# Changing a nanobody against a Clostridia L,D-transpeptidase

The target is an L,D-transpeptidase from Clostridia bacterium, possibly a single domain of it.

Target sequence: MSRVVIQLSKAQLRIEKEDGTSLVFPVGVGRPDSPTRTGTFEIIGKETGVKRSAGTRTIYISMYGKICGIFGTAQARAVGRPTTRGCIAMLNKDIEVIYDMVDVGDMVEIIP

Starting nanobody, with residues numbered sequentially along the chain: EVQLVESGGGLVQAGGSLRLSCVASGIIDSSDVMAWYRQPPGNERDWVATILESITFYADSVKGRFTVSRDNAKNTLYLQMNSLEPEDTATYYCWDFDRRIWGQGTLVTVSS

Here is the predicted structure of the unmutated complex.
Amino acid sequence: MSRVVIQLSKAQLRIEKEDGTSLVFPVGVGRPDSPTRTGTFEIIGKETGVKRSAGTRTIYISMYGKICGIFGTAQARAVGRPTTRGCIAMLNKDIEVIYDMVDVGDMVEIIP
Amino acid sequence: EVQLVESGGGLVQAGGSLRLSCVASGIIDSSDVMAWYRQPPGNERDWVATILESITFYADSVKGRFTVSRDNAKNTLYLQMNSLEPEDTATYYCWDFDRRIWGQGTLVTVSS
């Protein structure tokens, strides 16, 4: 099982595999007026070819009964900074990597 | 105290259809995240589909062929499986994300 940690203050996602491999990616996080919630959340779904957007993958997480996601974007300005309304943005090339590393039921930790 | 009981499994020819049911002994809230998993013989348990309210997610291998649904009045989760293939042979389990409970499983065998 891979361990996913999103650090909001750095706008980064880190993923660690059981074999000790670790990767770090820039992400878009919630704006100050619509912040991403902290906590430990469970992946409840995964999807390729997402609807009506330039995103290639979405990983869905449940945040206190509300659905949020880690979603792909083609817009480089959307990552590495607080650009979203609360969900997590990743470049398409980056989410395509982590998509294959996570399973439904894995936990995502979001820290300040 | 809540138990999940799967039924509807059996032997079916490739190309056929089957509908699985998962009945809960307690009340399932529509906001509960419920899922189907399957375990092929000699393999790990794989995610199949998730439902939260009316929102559904599917593993790529079953998308377009399987439909998850639920009837909250009956405390029942369904999996409609169409266009079955031998690779769909597995024990199918329902899972309640909130309660962290599995059903006992129902065996589906797809012959060619």
């Amino acid at each position: 099982m891979s361990r996913v940690v999103i650090q909001l203050s750095k706008a980064q996602l880190r993923i660690e595999k059981e074999d000790g491999t670790s990767l770090v990616f820039p992400v878009g996080v919630g704006r100050p007026d619509s912040p991403t919630r902290t906590g430990t959340f469970e992946i409840i779904g995964k999807e390729t070819g997402v609807k009506r957007s330039a995103g290639t993958r979405t990983i869905y997480i449940s945040m206190y009964g509300k659905i949020c996601g880690i979603f792909g974007t083609a817009q480089a300005r959307a990552v590495g900074r607080p650009t979203t309304r609360g969900c997590i943005a990743m470049l398409n090339k980056d989410i395509e990597v982590i998509y294959d590393m996570v399973d439904v039921g894995d936990m995502v930790e979001i820290i300040p | 105290e809540v138990q999940l009981v799967e039924s509807g499994g059996g032997l079916v020819q490739a190309g056929g259809s089957l509908r699985l049911s998962c009945v809960a002994s307690g009340i399932i809230d529509s906001s509960d995240v419920m899922a189907w998993y399957r375990q092929p013989p000699g393999n790990e348990r794989d995610w199949v589909a998730t439902i939260l309210e009316s929102i559904t997610f599917y593993a790529d291998s079953v998308k377009g062929r399987f439909t998850v649904s639920r009837d909250n009045a009956k405390n029942t989760l369904y999996l409609q499986m169409n266009s079955l293939e031998p690779e769909d042979t597995a024990t199918y389990y329902c899972w309640d994300f909130d309660r962290r409970i599995w059903g006992q499983g129902t065996l589906v065998t797809v012959s060619s």

All structures and binding effects described here were computed, and none were measured.

Step 1. F97H made the nanobody far less likely to bind, by the model. Phe97, in the binder's CDR3 loop, had rested against the target's Glu42, Ile44 and Val104, and with histidine there the complex could not be placed reliably. Histidine is also a flat ring, but it is smaller and more polar, so it probably made a poor partner for the hydrocarbon side chains of Ile44 and Val104. The starting design remained the incumbent, the best so far.

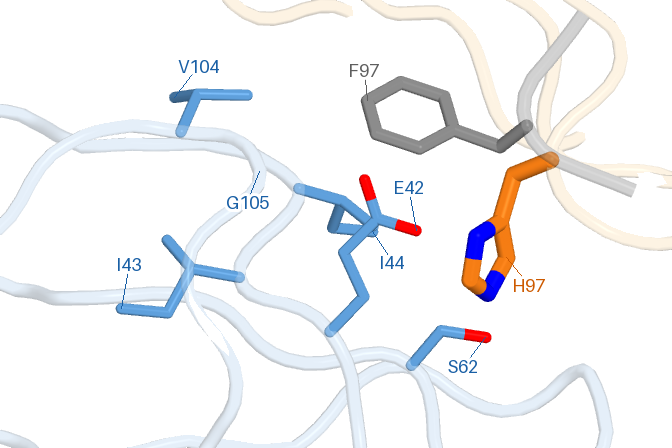
F97H near the target's Glu42, Ile44 and Val104, with the old side chain in gray, the new one in orange and target residues in blue. Throughout, dashed lines are the polar contacts of just the one model drawn; the description keeps to bonds found in a majority of the models.

Step 2. The pair F97I+R100N was inferior by the score and was dropped. It replaced the Phe97 ring with a branched aliphatic group and removed the charge of Arg100, also in CDR3, which had formed a salt bridge with the target's Glu42. No dependable pose emerged. Poorer packing, the missing charge or both could have been responsible.

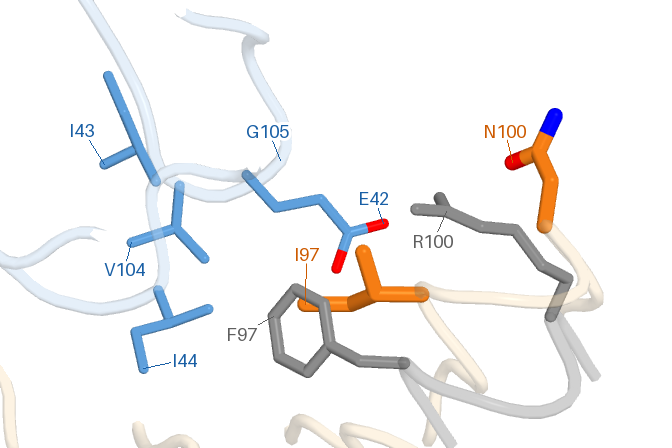
F97I+R100N beside the target's Glu42, Ile44 and Val104.

Step 3. With L52N+R100K, the design was far inferior by the score and was discarded. Leu52, in the binder's CDR2, had lain against the target's Ile67, and asparagine offered a polar amide in its place. Lysine kept the positive charge at 100, though with less reach and fewer hydrogen-bond donors than arginine. The pose became uncertain, and the two effects could not be separated.

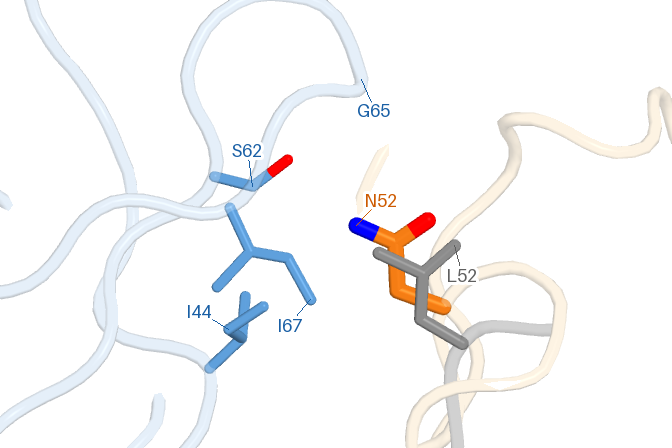
L52N with the target's Ile44, Gly65 and Ile67.

Step 4. I55F was superior by the score and became the incumbent. This CDR2 position touched the target's Ile67 both before and after, so the gain came without a new partner. The ring may have covered that hydrophobic side chain better than isoleucine had, although the contacts alone did not show why it was preferred.

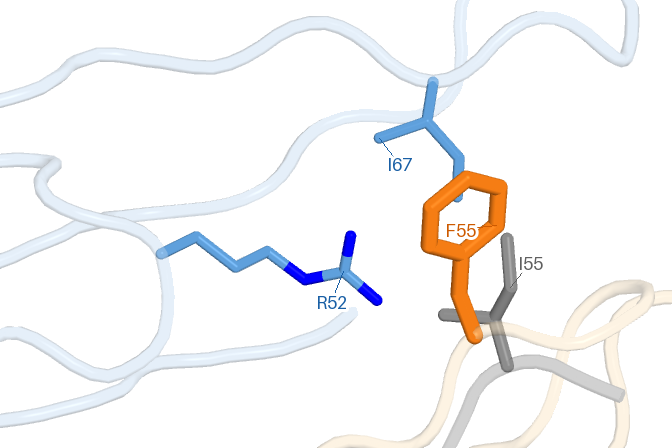
I55F next to the target's Arg52 and Ile67.

Step 5. By the model, F57L left the nanobody less likely to bind. Phe57, in CDR2, had been in contact with the target's Gly45, Tyr60 and Ile67. Leucine held on to Gly45 and Tyr60 but no longer reached Ile67, while the binder's Phe55 picked up Tyr60. Leucine's shape seemed to fit this surface less well, and the incumbent kept Phe57.

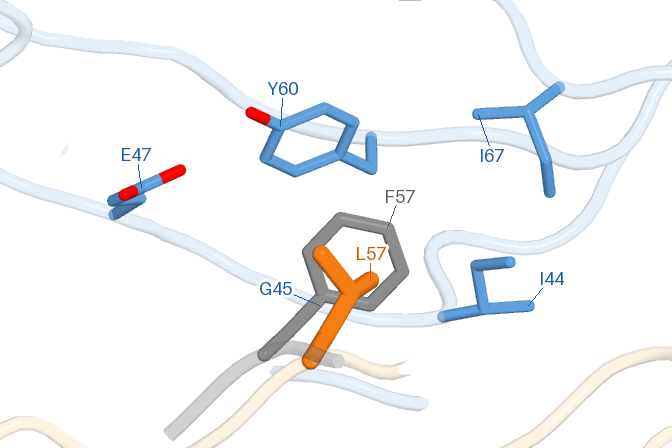
F57L among the target's Gly45, Tyr60 and Ile67.

Step 6. F57W proved far inferior by the score and was rejected. Where phenylalanine had fitted against the target's Gly45, Tyr60 and Ile67, tryptophan gave no trustworthy arrangement. A glycine lets a partner come close to the backbone, and the larger double ring may have been too bulky for such close quarters.

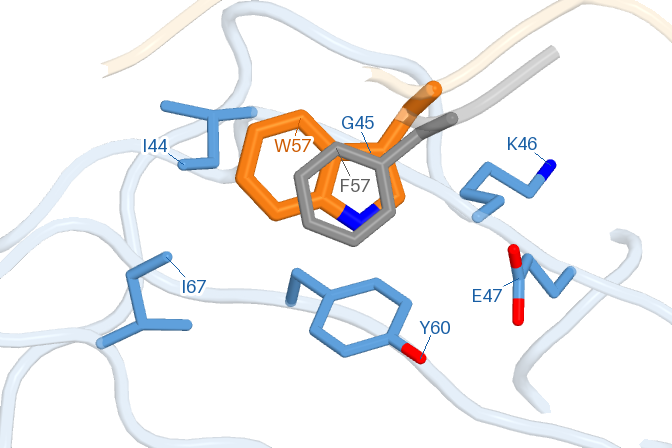
F57W with the target's Gly45, Glu47, Tyr60 and Ile67.

Step 7. The model rated F97R much less likely to bind, so Phe97 stayed. Arginine might in principle have paired with the target's Glu42, but the variant had no well-defined pose. As with histidine, a polar group had replaced the ring lying on Ile44 and Val104, which suggested that covering those residues mattered more than matching the nearby charge.

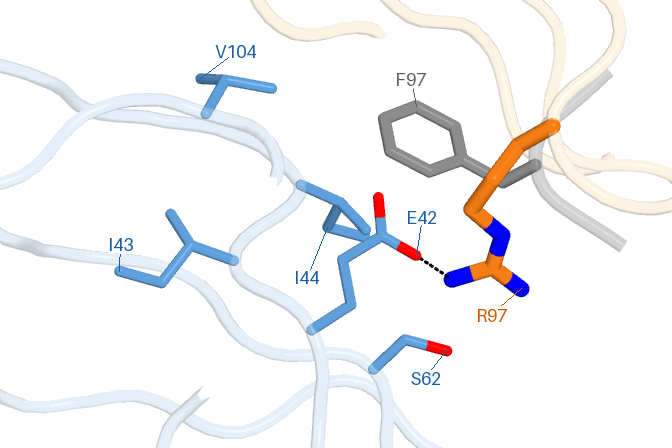
F97R close to the target's Glu42, Ile44 and Val104.

Step 8. Y58D came out inferior by the score and was not kept. The binder's Tyr58, in CDR2, had only grazed the target's Lys46, yet with aspartate the model lost confidence in the complex. So marginal a contact did not explain the result. The tyrosine may have been supporting the nanobody's own structure.

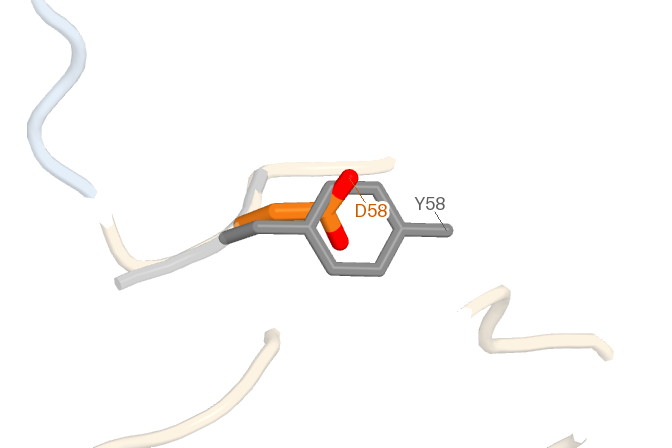
Y58D, with no target residue near enough to be drawn.

Step 9. F55L+D98N was about level with the incumbent by the score and did not replace it. Leucine at 55 sat against the target's Ile67 as phenylalanine had, and position 98 in CDR3 made no lasting contact as either aspartate or asparagine. An aromatic ring at 55 therefore looked dispensable, unless the two changes had offset each other.

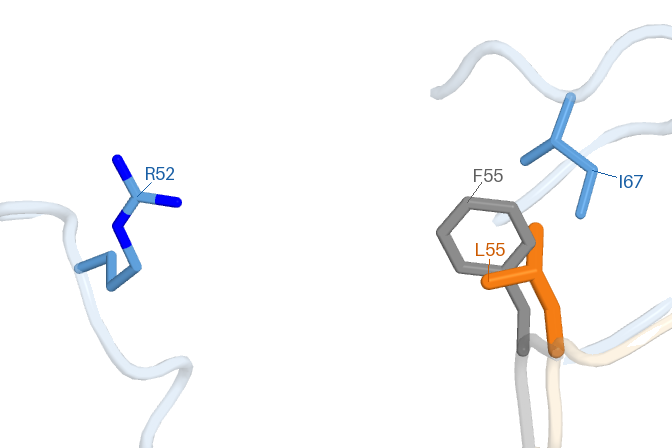
F55L beside the target's Arg52 and Ile67.

Step 10. F97G+R100Q produced a design far less likely to bind, by the model, and it was set aside. Glycine removed the entire side chain that had covered the target's Glu42, Ile44 and Val104, while neutral glutamine could not form a salt bridge with Glu42. No reliable pose remained, and either change might have been enough to cause that.

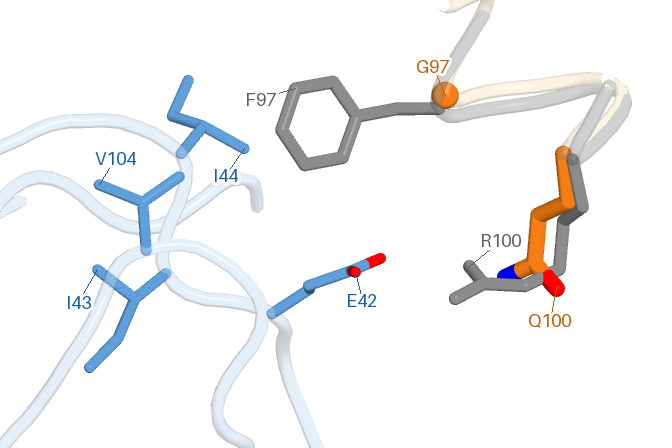
F97G+R100Q laid onto the earlier design's pose, near the target's Glu42, Ile44 and Val104.

Step 11. By the score, L52K was superior, and it was carried forward with Phe55. Lysine leaned on the target's Ile67 just as leucine had, and no salt bridge appeared for it. Its long hydrocarbon stem could plausibly do the packing while the charged tip stayed in water, but the unchanged contact left the gain unexplained.

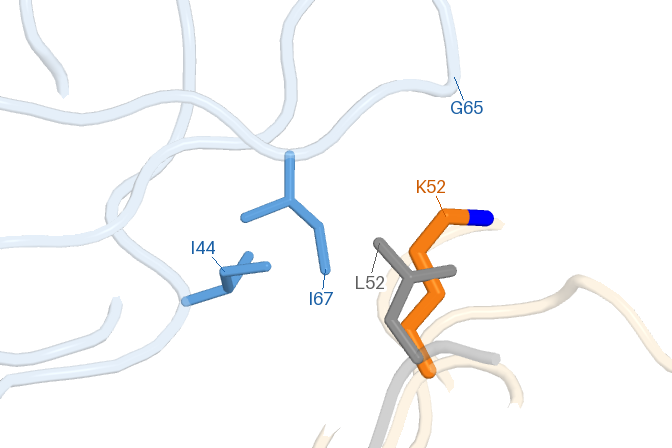
L52K near the target's Ile44, Gly65 and Ile67.

Step 12. R100E was far inferior by the score, and the incumbent kept Arg100. The change put a negative charge where arginine had paired with the target's Glu42, and the model could no longer settle on a pose. Repulsion in place of attraction was the likely cause. Because this change came alone, it was direct evidence that position 100 mattered.

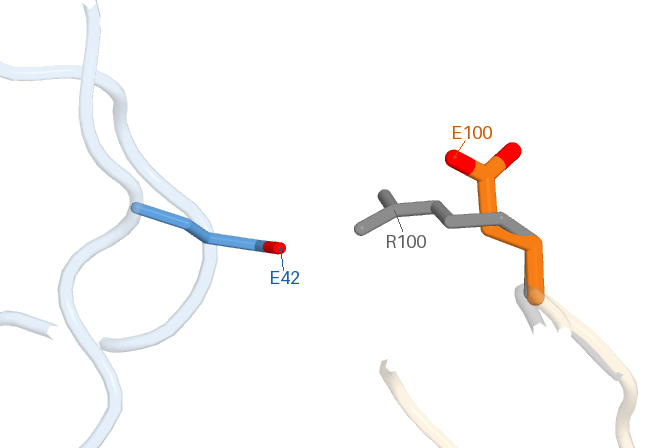
R100E laid onto the earlier design's pose, with the target's Glu42.

Step 13. Together, S54D+F57I made the nanobody more likely to bind, by the model, and both entered the incumbent. Position 54 in CDR2 had no stable contact before or after. At 57, phenylalanine had been touching the target's Glu47, Tyr60 and Ile67, whereas isoleucine gave up Ile67, kept the others and lay along Gly45 and Lys46. The binder's Lys52 also reached the target's Gly65, and Phe55 reached Tyr60. The loop appeared to have seated more closely, though this step could not divide the credit between the changes.

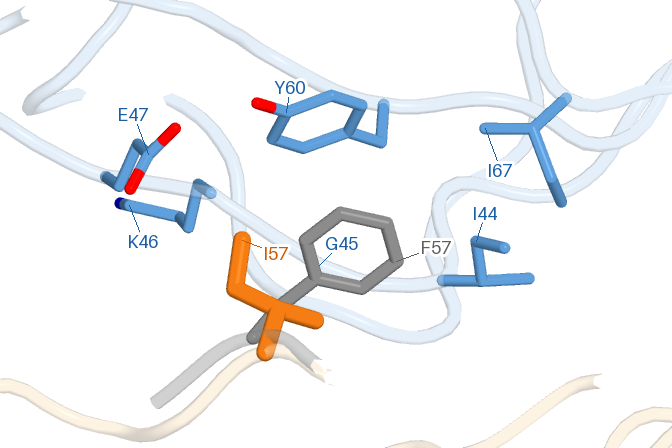
F57I against the target's Gly45, Lys46, Glu47, Tyr60 and Ile67.

Step 14. The reversal I57F was inferior by the score, so Ile57 stayed. Phenylalanine touched the target's Ile44 and Ile67 and kept Glu47 and Tyr60, but it lost Gly45 and Lys46, and the binder's Phe55 came away from Tyr60. Since Asp54 was present in both designs, this isolated a benefit of isoleucine. Leucine had lost to phenylalanine earlier, so smaller size was probably not the whole reason. Isoleucine's branch next to the backbone may have suited the target's strand.

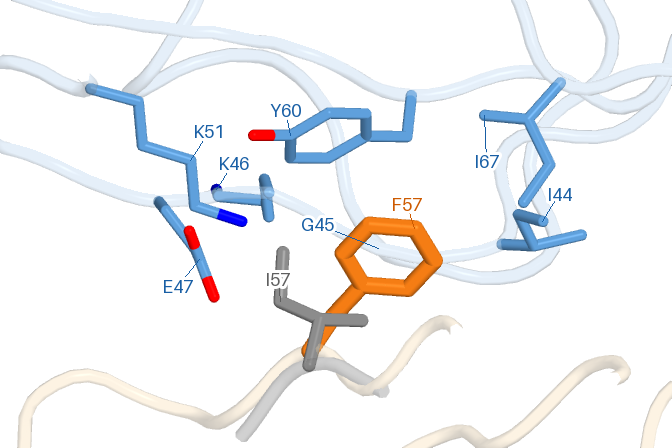
I57F with the target's Ile44, Gly45, Lys46, Glu47, Tyr60 and Ile67.

Step 15. Another reversal, K52L, was much less likely to bind, by the model, and Lys52 was retained. Lysine had been spanning the target's Gly65 and Ile67, and with leucine the pose was no longer credible. Leucine had been workable in the starting design, so the reshaped CDR2 may have come to depend on lysine's longer reach.

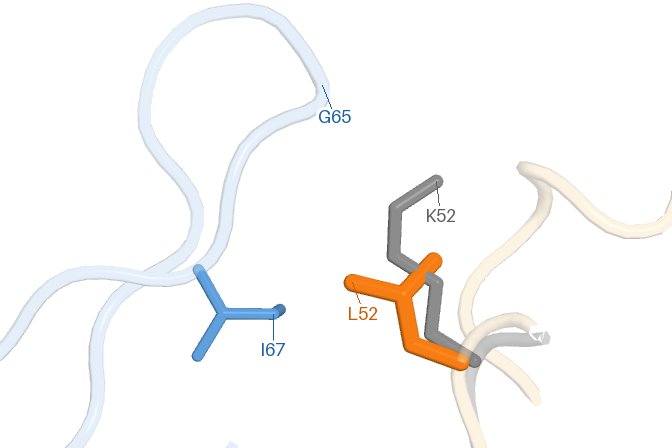
K52L laid onto the earlier design's pose, beside the target's Gly65 and Ile67.

Step 16. T50I scored as far inferior and was discarded. Thr50, in the binder's CDR2, had both pressed against the target's Ile44 and hydrogen-bonded to its backbone. Isoleucine has the same branching but is larger and lacks the hydroxyl, and it gave no convincing pose. It probably crowded the site or left a backbone polar group buried without a partner.

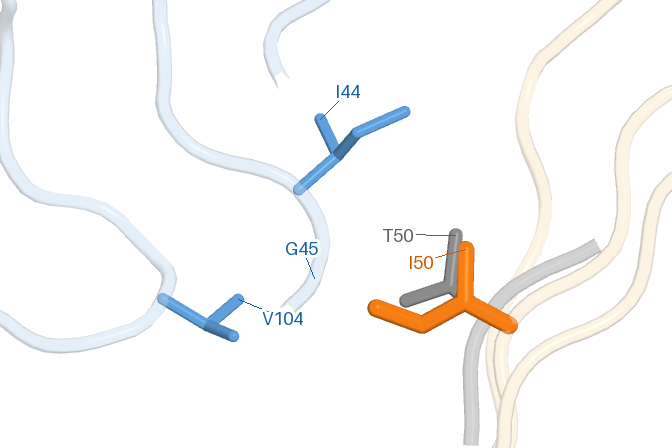
T50I near the target's Ile44, Gly45 and Val104.

Step 17. By the model, I57Q was far less likely to bind, and the incumbent stood. Glutamine formed a hydrogen bond with the target's Glu47 and still touched Tyr60, but it lost isoleucine's contacts with Gly45 and Lys46. The binder's Lys52 also slipped off the target's Gly65. The new bond apparently could not make up for the loss of close nonpolar packing.

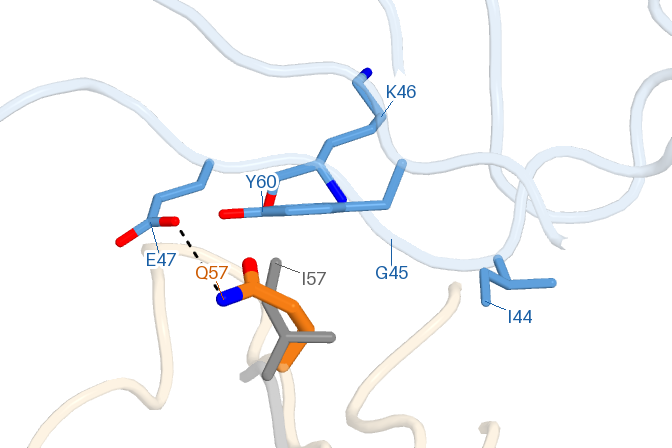
I57Q with the target's Gly45, Lys46, Glu47 and Tyr60.

The best design overall was the one from step 13, carrying L52K+S54D+I55F+F57I. It was far superior to the start by the score, and its interface was predicted with confidence.

Final sequence: EVQLVESGGGLVQAGGSLRLSCVASGIIDSSDVMAWYRQPPGNERDWVATIKEDFTIYADSVKGRFTVSRDNAKNTLYLQMNSLEPEDTATYYCWDFDRRIWGQGTLVTVSS

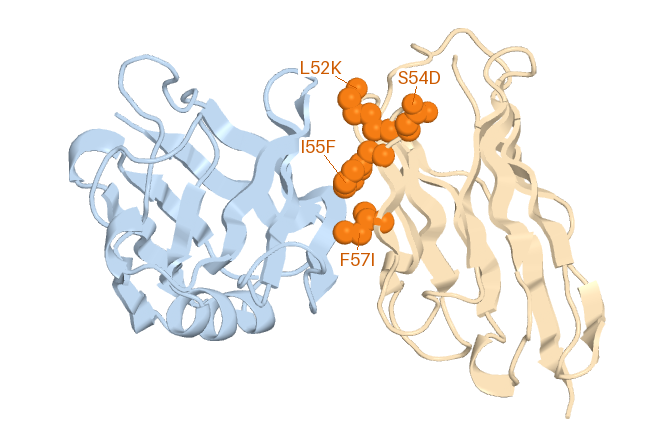
The whole final complex, with the target in pale blue, the binder in pale orange and the side chains that differ from the start as orange spheres.

For this target, the predictions favored a binder that covered the strand from Glu42 to Glu47 and the neighboring Tyr60, Ile67 and Val104, mostly with nonpolar side chains. The binder's Phe97 lay over the target's Ile44 and Val104, and its Thr50 supplied a small side chain with a hydroxyl for the Ile44 backbone. Arg100 gave the target's Glu42 a positive partner. Three binder residues were never varied: Val33 on the target's Ile44, Trp47 on Gly45 and Val104, and Lys63 in a salt bridge with Glu47.

The kept changes were all in CDR2. There the model preferred isoleucine at 57 along the target's strand, a long lysine at 52 across Gly65 and Ile67, and a hydrophobic residue at 55, either phenylalanine or possibly leucine. Asp54 had no demonstrated role of its own.

The predictions disfavored polar or charged replacements for Phe97, a negative charge at 100, isoleucine in place of Thr50, aspartate in place of Tyr58 and a return to leucine at 52. At 57 they went against leucine, aromatic rings and glutamine, even though glutamine added a hydrogen bond.